Client: My target is a Ras-associating domain-containing protein from Clupeocephala, possibly just one domain of it: MELKVWVDGALRVVCGLSQNTSCQDVVISLAQAIGQTGRYVLIMKVRGTERPLVADECPLQQLVQLGQLASEVQFILRRNGSVLRNGPQEEEISAVK

The starting design is a 78-residue minibinder: NNLAGRIGIRLTMEPVITSGRLYQVFTMKRAPAERDAPRRIRRMRRRFIRIVRRHGRDEMLASWDRVMAEYRALQAAQ

Predicted complex (target, then binder):
Amino acid sequence: MELKVWVDGALRVVCGLSQNTSCQDVVISLAQAIGQTGRYVLIMKVRGTERPLVADECPLQQLVQLGQLASEVQFILRRNGSVLRNGPQEEEISAVK
Amino acid sequence: NNLAGRIGIRLTMEPVITSGRLYQVFTMKRAPAERDAPRRIRRMRRRFIRIVRRHGRDEMLASWDRVMAEYRALQAAQ
Repeated sequence: MELKVWVDGALRVVCGLSQNTSCQDVVISLAQAIGQTGRYVLIMKVRGTERPLVADECPLQQLVQLGQLASEVQFILRRNGSVLRNGPQEEEISAVK
Repeated sequence: NNLAGRIGIRLTMEPVITSGRLYQVFTMKRAPAERDAPRRIRRMRRRFIRIVRRHGRDEMLASWDRVMAEYRALQAAQ
């Protein structure tokens, strides 16, 4: 199972999830792939309303609870105030904005 | 080793182990295209660039599923 998460305007996909995969596990996976430590918040956005997930929540279980609305959910990873490692500018694929 | 060098789109995978479970994080980025690419590869590149340029979130997600299907097919052929 997979989860599609927007990070800094780029799409990243976390694969290998189960219904018991925690938000913390998702955040750790994304942070390691980004190559930066720091404090992150995983946000579930539905119809313009944003809700941060807490560490123990399971994103796939949240989608099941939303039923038909699950197709409208967007997951976004935001970082709180840590030093960002500089790298090449990512273009075009992340240009959803 | 991915589609990046051939079609000008880089698909990278980072394996991560946490809580005793293996996760795979895939990222699709724009990359420099392979020089002198075959005609089929050049068509794929134009298609992906067009998708990225013209699409909102939902069509970019549909594009992702297609890229993953091609990636898996290439790995199976190896």

How does it sit?

Consultant: Its second strand pairs with a target strand, with backbone hydrogen bonds from binder Gln24 to target Cys15 and from binder Phe26 to target Val13. Its first strand lies against a target helix, where binder Val16 meets Ser29 and Gln32, and binder Thr18 and Ser19 hydrogen-bond to Asp25. Binder Tyr23 and Val25 fit between that helix and the target strand. All structures and effects here are computed, by comparing predicted interfaces, and none is measured.

Client: What does Arg30Glu do to the binder?

Consultant: Predicted binding is greatly improved, and this mutant becomes the current lead. Neither side chain holds a steady target contact, so there is no direct explanation. The pose shifts: binder Val52 and Arg53 gain backbone hydrogen bonds to target Lys4, and binder Val25 reaches target Arg12, while binder Trp64 leaves target Val13.

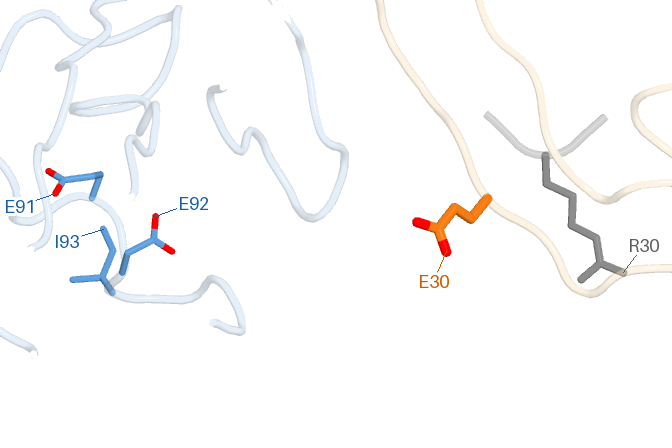
Arg30Glu near target Glu91, Glu92 and Ile93, with the old side chain gray, the new one orange and target residues blue. Here and below, any dashes link polar atoms that lie close in one sampled model; only those that persist from model to model count as bonds in the text.

Client: And Glu14Leu/Arg21Lys/Arg57Lys on top of that?

Consultant: The predicted effect is negative. Binder Leu14 still touches target Ala33, but Lys21 lacks arginine's hydrogen bond to the target Gly16 backbone, and Lys57 no longer packs against target Glu2. Lysine's shorter reach may matter, though the three effects cannot be separated.

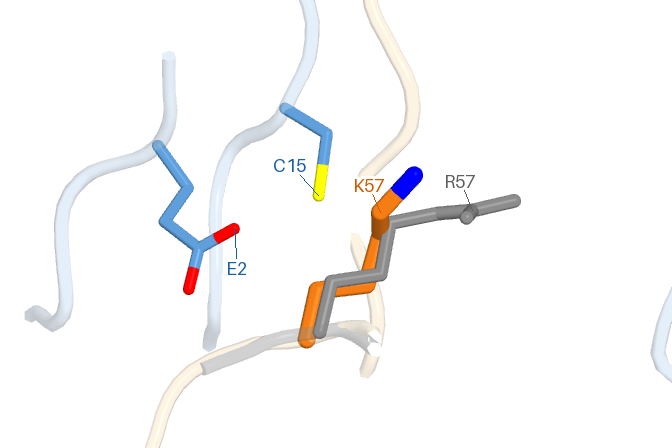
Arg57Lys beside target Glu2 and Cys15, with the old binder laid onto the new pose.

Client: What about Thr18Val, in the first strand?

Consultant: Predicted binding is essentially unchanged, so the lead stays. Valine has threonine's shape but no hydroxyl. It gives up the hydrogen bond to target Asp25, as does neighbouring binder Ser19, but packs against target Ser29 as well as Asp25 and Ile28. The extra packing may offset the lost bonds.

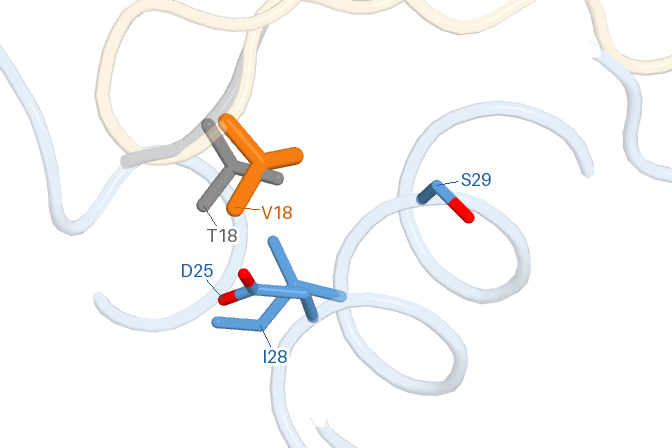
Thr18Val with target Asp25, Ile28 and Ser29.

Client: How does Gln24Met fare?

Consultant: It is much less likely to bind, by the model. The backbone bond to target Cys15 survives, but binder Val25 next door loses target Val14 and Ser29. Glutamine may help seat the strand indirectly.

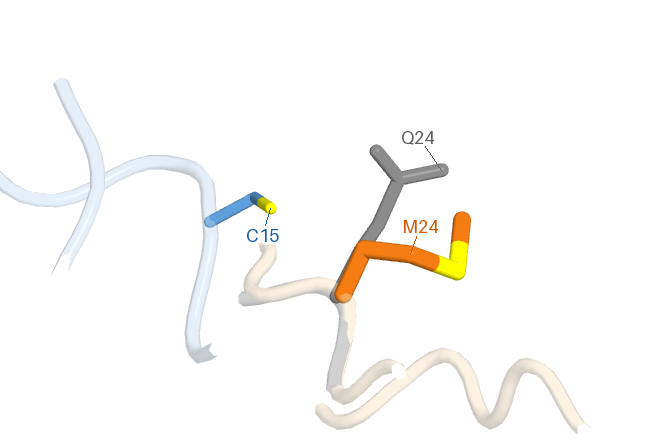
Gln24Met next to target Cys15.

Client: Suppose the substitution is Val16Thr.

Consultant: That brings a large predicted loss. Threonine keeps valine's contacts with target Ser29 and Gln32 and adds Ala33, but the pose moves and binder Val25 loses target Ser29. A hydroxyl may be poorly suited to this spot against the helix.

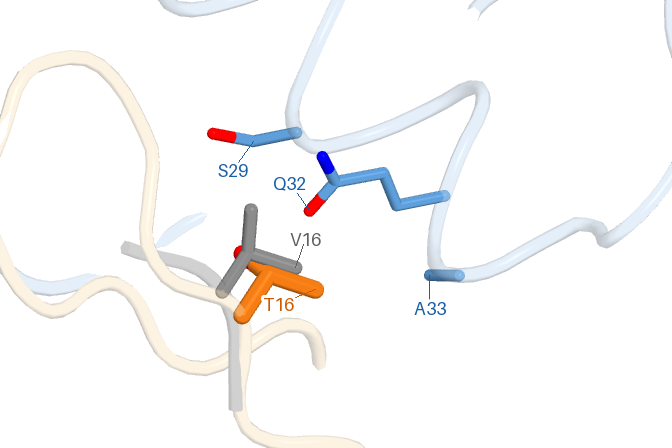
Val16Thr facing target Ser29, Gln32 and Ala33.

Client: And Val16His/Thr27Lys/His55Gln?

Consultant: Predicted binding is sharply reduced. The model cannot place this mutant reliably, so its contacts are unknown. In the lead, binder Thr27 hydrogen-bonds to target Arg12, and binder His55 makes a backbone bond to target Lys4. Lysine might repel Arg12 and histidine might crowd the helix, but neither is tested alone.

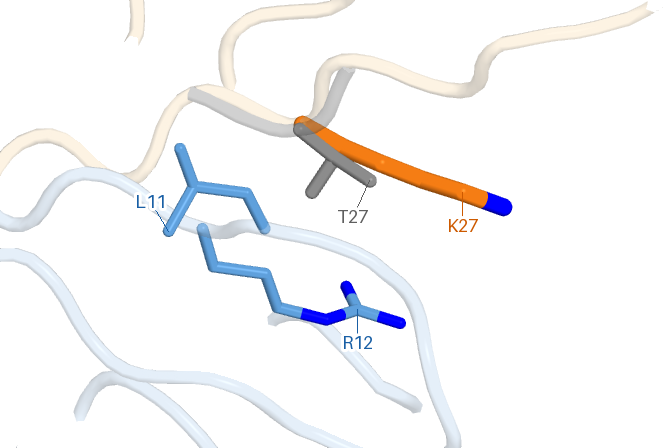
Thr27Lys near target Leu11 and Arg12, with the mutant laid onto the earlier design's pose.

Client: What happens with Phe26Leu, in the pairing strand?

Consultant: The predicted effect is strongly negative. Leucine keeps the backbone bond to target Val13 but lacks the ring's contact with target Cys15. The pose changes, and binder Val25 comes away from target Arg12 and Val14. Being hydrophobic is apparently not enough here.

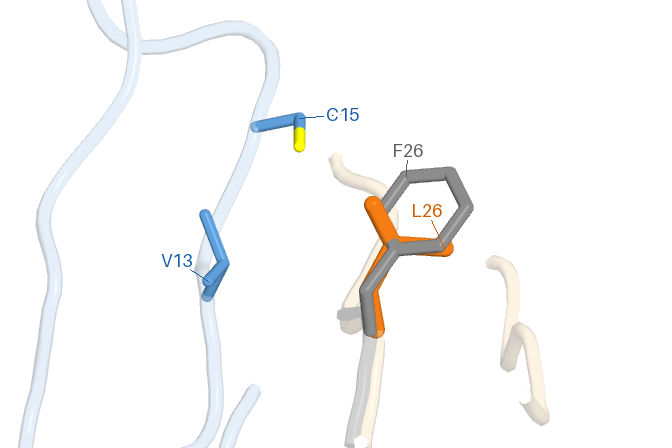
Phe26Leu with target Val13 and Cys15.

Client: How about Val16Tyr?

Consultant: By the model, this mutant is far less likely to bind. Tyrosine touches target Gln32 and Ala33 but not Ser29, while binder Glu14 loses target Ala33 and binder Val25 loses target Val14. With the threonine result, this suggests that position 16 needs something both small and nonpolar.

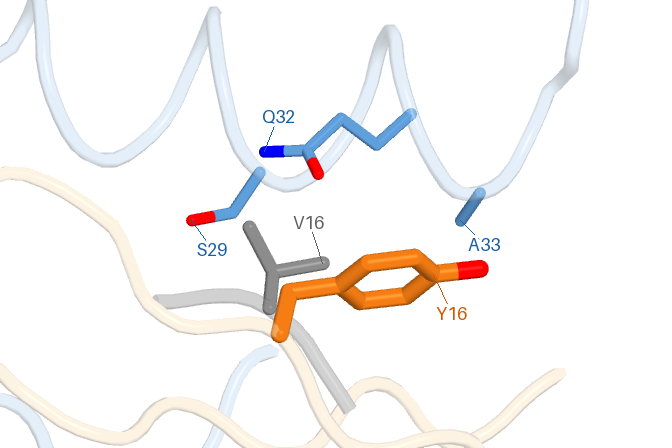
Val16Tyr against target Ser29, Gln32 and Ala33.

Client: What does Lys29Glu do?

Consultant: It gives a predicted gain, and the current lead now carries Lys29Glu/Arg30Glu. Neither residue at binder position 29 has a steady target contact, and binder Thr18 even loses its bond to target Asp25. In the starting design, however, Lys29 lies close to target Arg12, so reversing its charge may relieve repulsion.

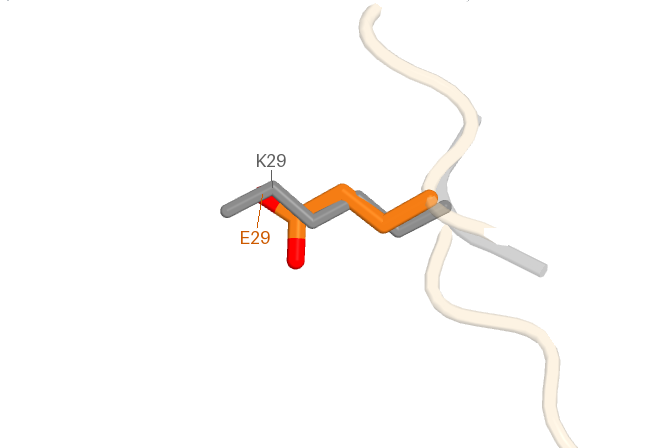
Lys29Glu, with no target residue close enough to be drawn.

Client: And Thr18Val/Gln24Phe/Glu70Thr on that lead?

Consultant: Predicted binding drops a long way. Binder Val18 adds packing against target Ser29, Phe24 keeps the backbone bond, and position 70 has no steady contact before or after. Binder Ser19, Arg21 and Tyr23 lose their hydrogen bonds to target Asp25, Gly16 and Thr21, respectively. The earlier methionine result makes position 24 a suspect.

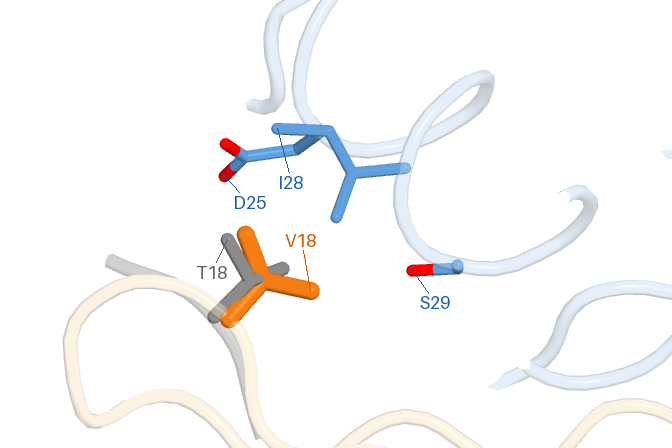
Thr18Val beside target Asp25, Ile28 and Ser29.

Client: What about Gln24Phe alone?

Consultant: It gives a large predicted loss, so it could account for the triple mutant's result. As with methionine, the bond to target Cys15 remains while binder Val25 loses target Val14 and Ser29.

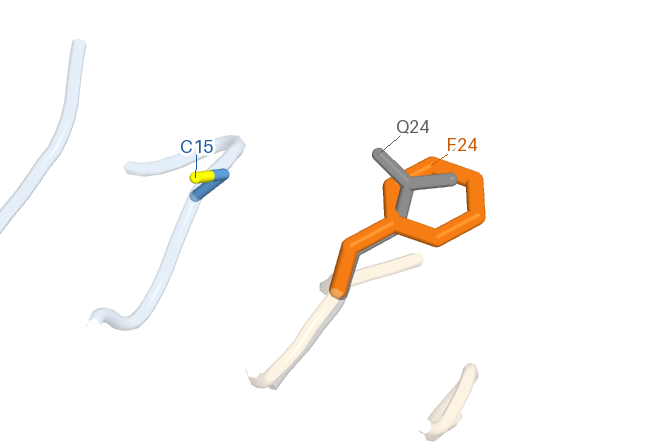
Gln24Phe beside target Cys15.

Client: How does Phe26Met compare with the lead?

Consultant: Predicted binding is much reduced. Methionine preserves the contacts with target Val13 and Cys15, yet the pose shifts. Binder Thr27 loses its hydrogen bond to target Arg12, and binder Met28 its backbone pairing with target Leu11. A flexible chain may brace the strand less well than a rigid ring.

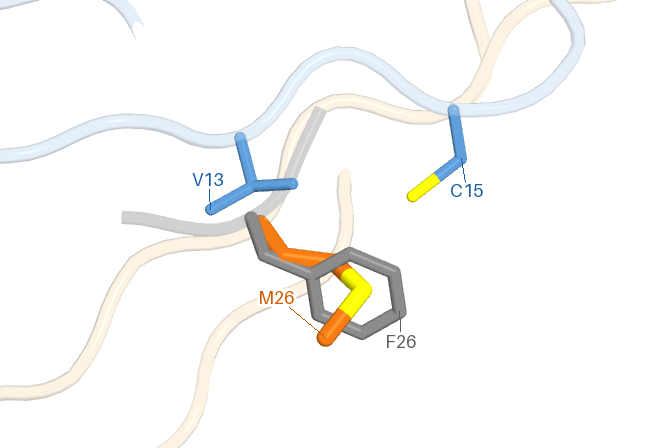
Phe26Met near target Val13 and Cys15.

Client: And Gln24Tyr?

Consultant: The model makes binding far less likely. Again the backbone bond to target Cys15 holds and binder Val25 parts from target Val14 and Ser29. All three larger, more hydrophobic replacements seem to unseat this neighbour, though the contacts do not show how.

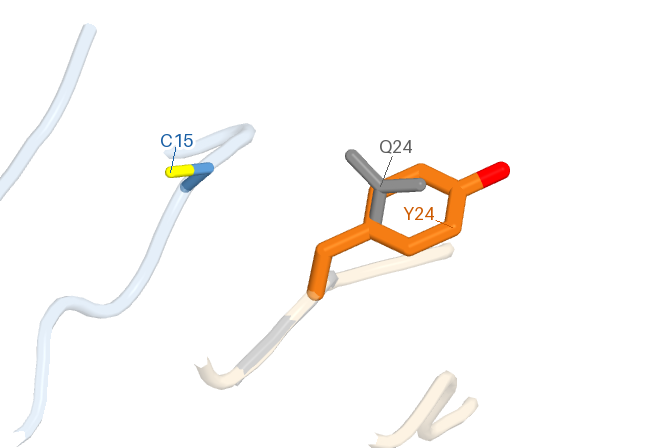
Gln24Tyr alongside target Cys15.

Client: What comes of Thr18Val/Ser19Gly/Gln24Phe?

Consultant: A strongly negative predicted effect. Binder Val18 keeps threonine's packing, but Gly19 has no hydroxyl to offer target Asp25. The pose moves, and binder Arg21 and Tyr23 lose their bonds to target Gly16 and Thr21. Since Gln24Phe is costly alone, glycine's share is unclear.

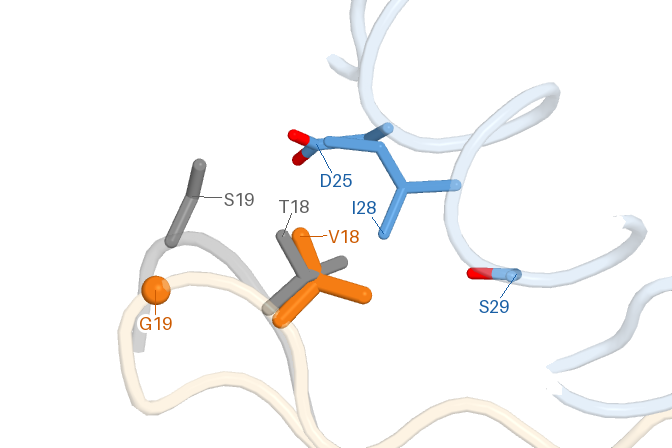
Thr18Val and Ser19Gly with target Asp25, Ile28 and Ser29.

Client: And Glu14Met/Tyr23Phe/Phe26Val?

Consultant: Here predicted binding is heavily reduced. Binder Met14 still meets target Ala33. Phe23 lacks the hydroxyl that bonds to target Thr21 and also loses target Val14, while Val26 no longer reaches target Cys15. The other position 26 results make valine a plausible cause, but Phe23 may contribute.

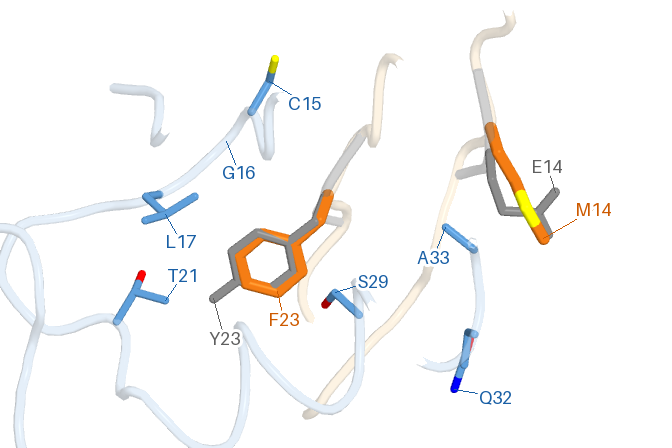
Tyr23Phe and Glu14Met with target Cys15, Gly16, Leu17, Thr21, Ser29, Gln32 and Ala33.

Client: What is the effect of Phe26Arg?

Consultant: The predicted loss is large. Like methionine, arginine retains target Val13 and Cys15, but the binder shifts and its bonds from Thr27 to target Arg12 and from Met28 to target Leu11 disappear. That again points to the ring's shape mattering more than simply touching Cys15.

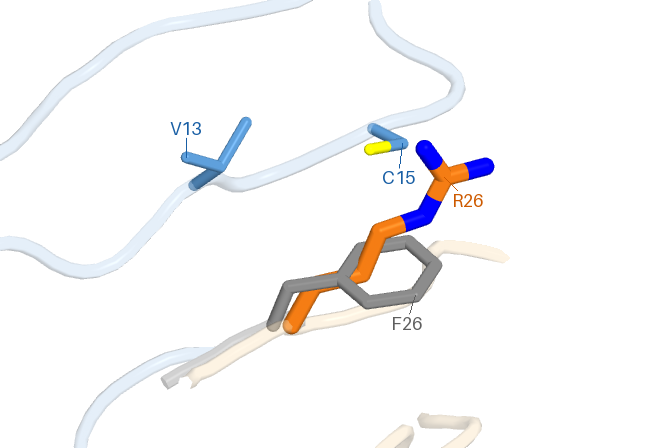
Phe26Arg next to target Val13 and Cys15.

Client: What about Tyr23Trp/Thr27Ala/Arg57Lys?

Consultant: This mutant is much less likely to bind, by the model, and has no dependable pose. Tryptophan may be too bulky for tyrosine's niche among target Val14, Gly16, Leu17 and Thr21, and alanine has no hydroxyl for target Arg12. Lysine also replaces the arginine lying against target Glu2 and Cys15, so no single cause can be assigned.

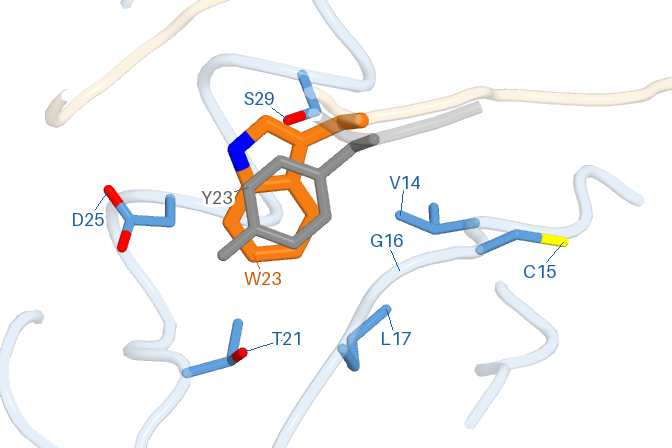
Tyr23Trp among target Val14, Cys15, Gly16, Leu17, Thr21, Asp25 and Ser29.

Client: And Thr18Val/Glu30Arg/Glu70Thr?

Consultant: Predicted binding is improved, making this the current lead. Binder Val18 adds target Ser29 to its packing, and Thr70, in the second helix, hydrogen-bonds to and packs against target Lys4, where glutamate had no steady contact. Binder Val52 and Arg53 let go of Lys4, while binder Met60 reaches target Cys15. The restored Arg30 makes no steady contact. No one substitution can take the credit, but glutamate at position 30 is evidently dispensable in this combination.

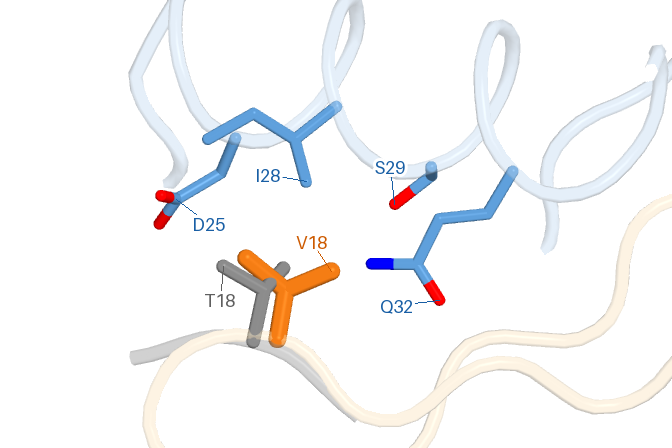
Thr18Val with target Asp25, Ile28, Ser29 and Gln32.

Client: Which design is best overall?

Consultant: That one, which differs from the start by Thr18Val/Lys29Glu/Glu70Thr. Its modelled interface is confident, and it is far more likely to bind than the starting design, by the model.

Its sequence is: NNLAGRIGIRLTMEPVIVSGRLYQVFTMERAPAERDAPRRIRRMRRRFIRIVRRHGRDEMLASWDRVMATYRALQAAQ

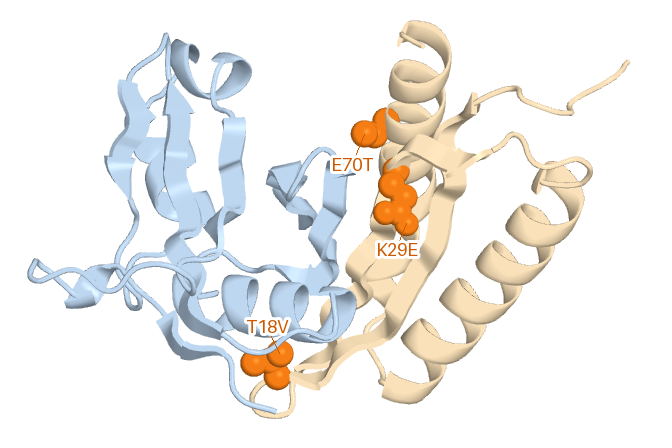
The whole final complex, with the target pale blue, the binder pale orange and side chains that differ from the start as orange spheres.

Client: So what does this target want from a binder?

Consultant: The predictions favor a strand paired with target Leu11, Val13 and Cys15 through the backbones of binder Met28, Phe26 and Gln24. They favor glutamine at binder position 24 and the phenylalanine ring at 26, with Val25 seated against target Val14 and Ser29. The target helix suits small, nonpolar valine at binder position 16 and accepts valine or threonine at 18.

Around this core, the best design keeps binder Tyr23 bonded to target Thr21, Thr27 to target Arg12, and Arg21 and Arg57 to the target Gly16 backbone. Its second helix offers Ser63 and Arg66 to target Glu2, and Thr70 to target Lys4. Support for these choices is weaker, since none is tested alone.

The predictions argue against bulky hydrophobic residues at binder position 24, aliphatic or flexible replacements at 26, and threonine or tyrosine at 16. They also prefer glutamate to lysine at 29, on the side facing the target's positively charged Arg12.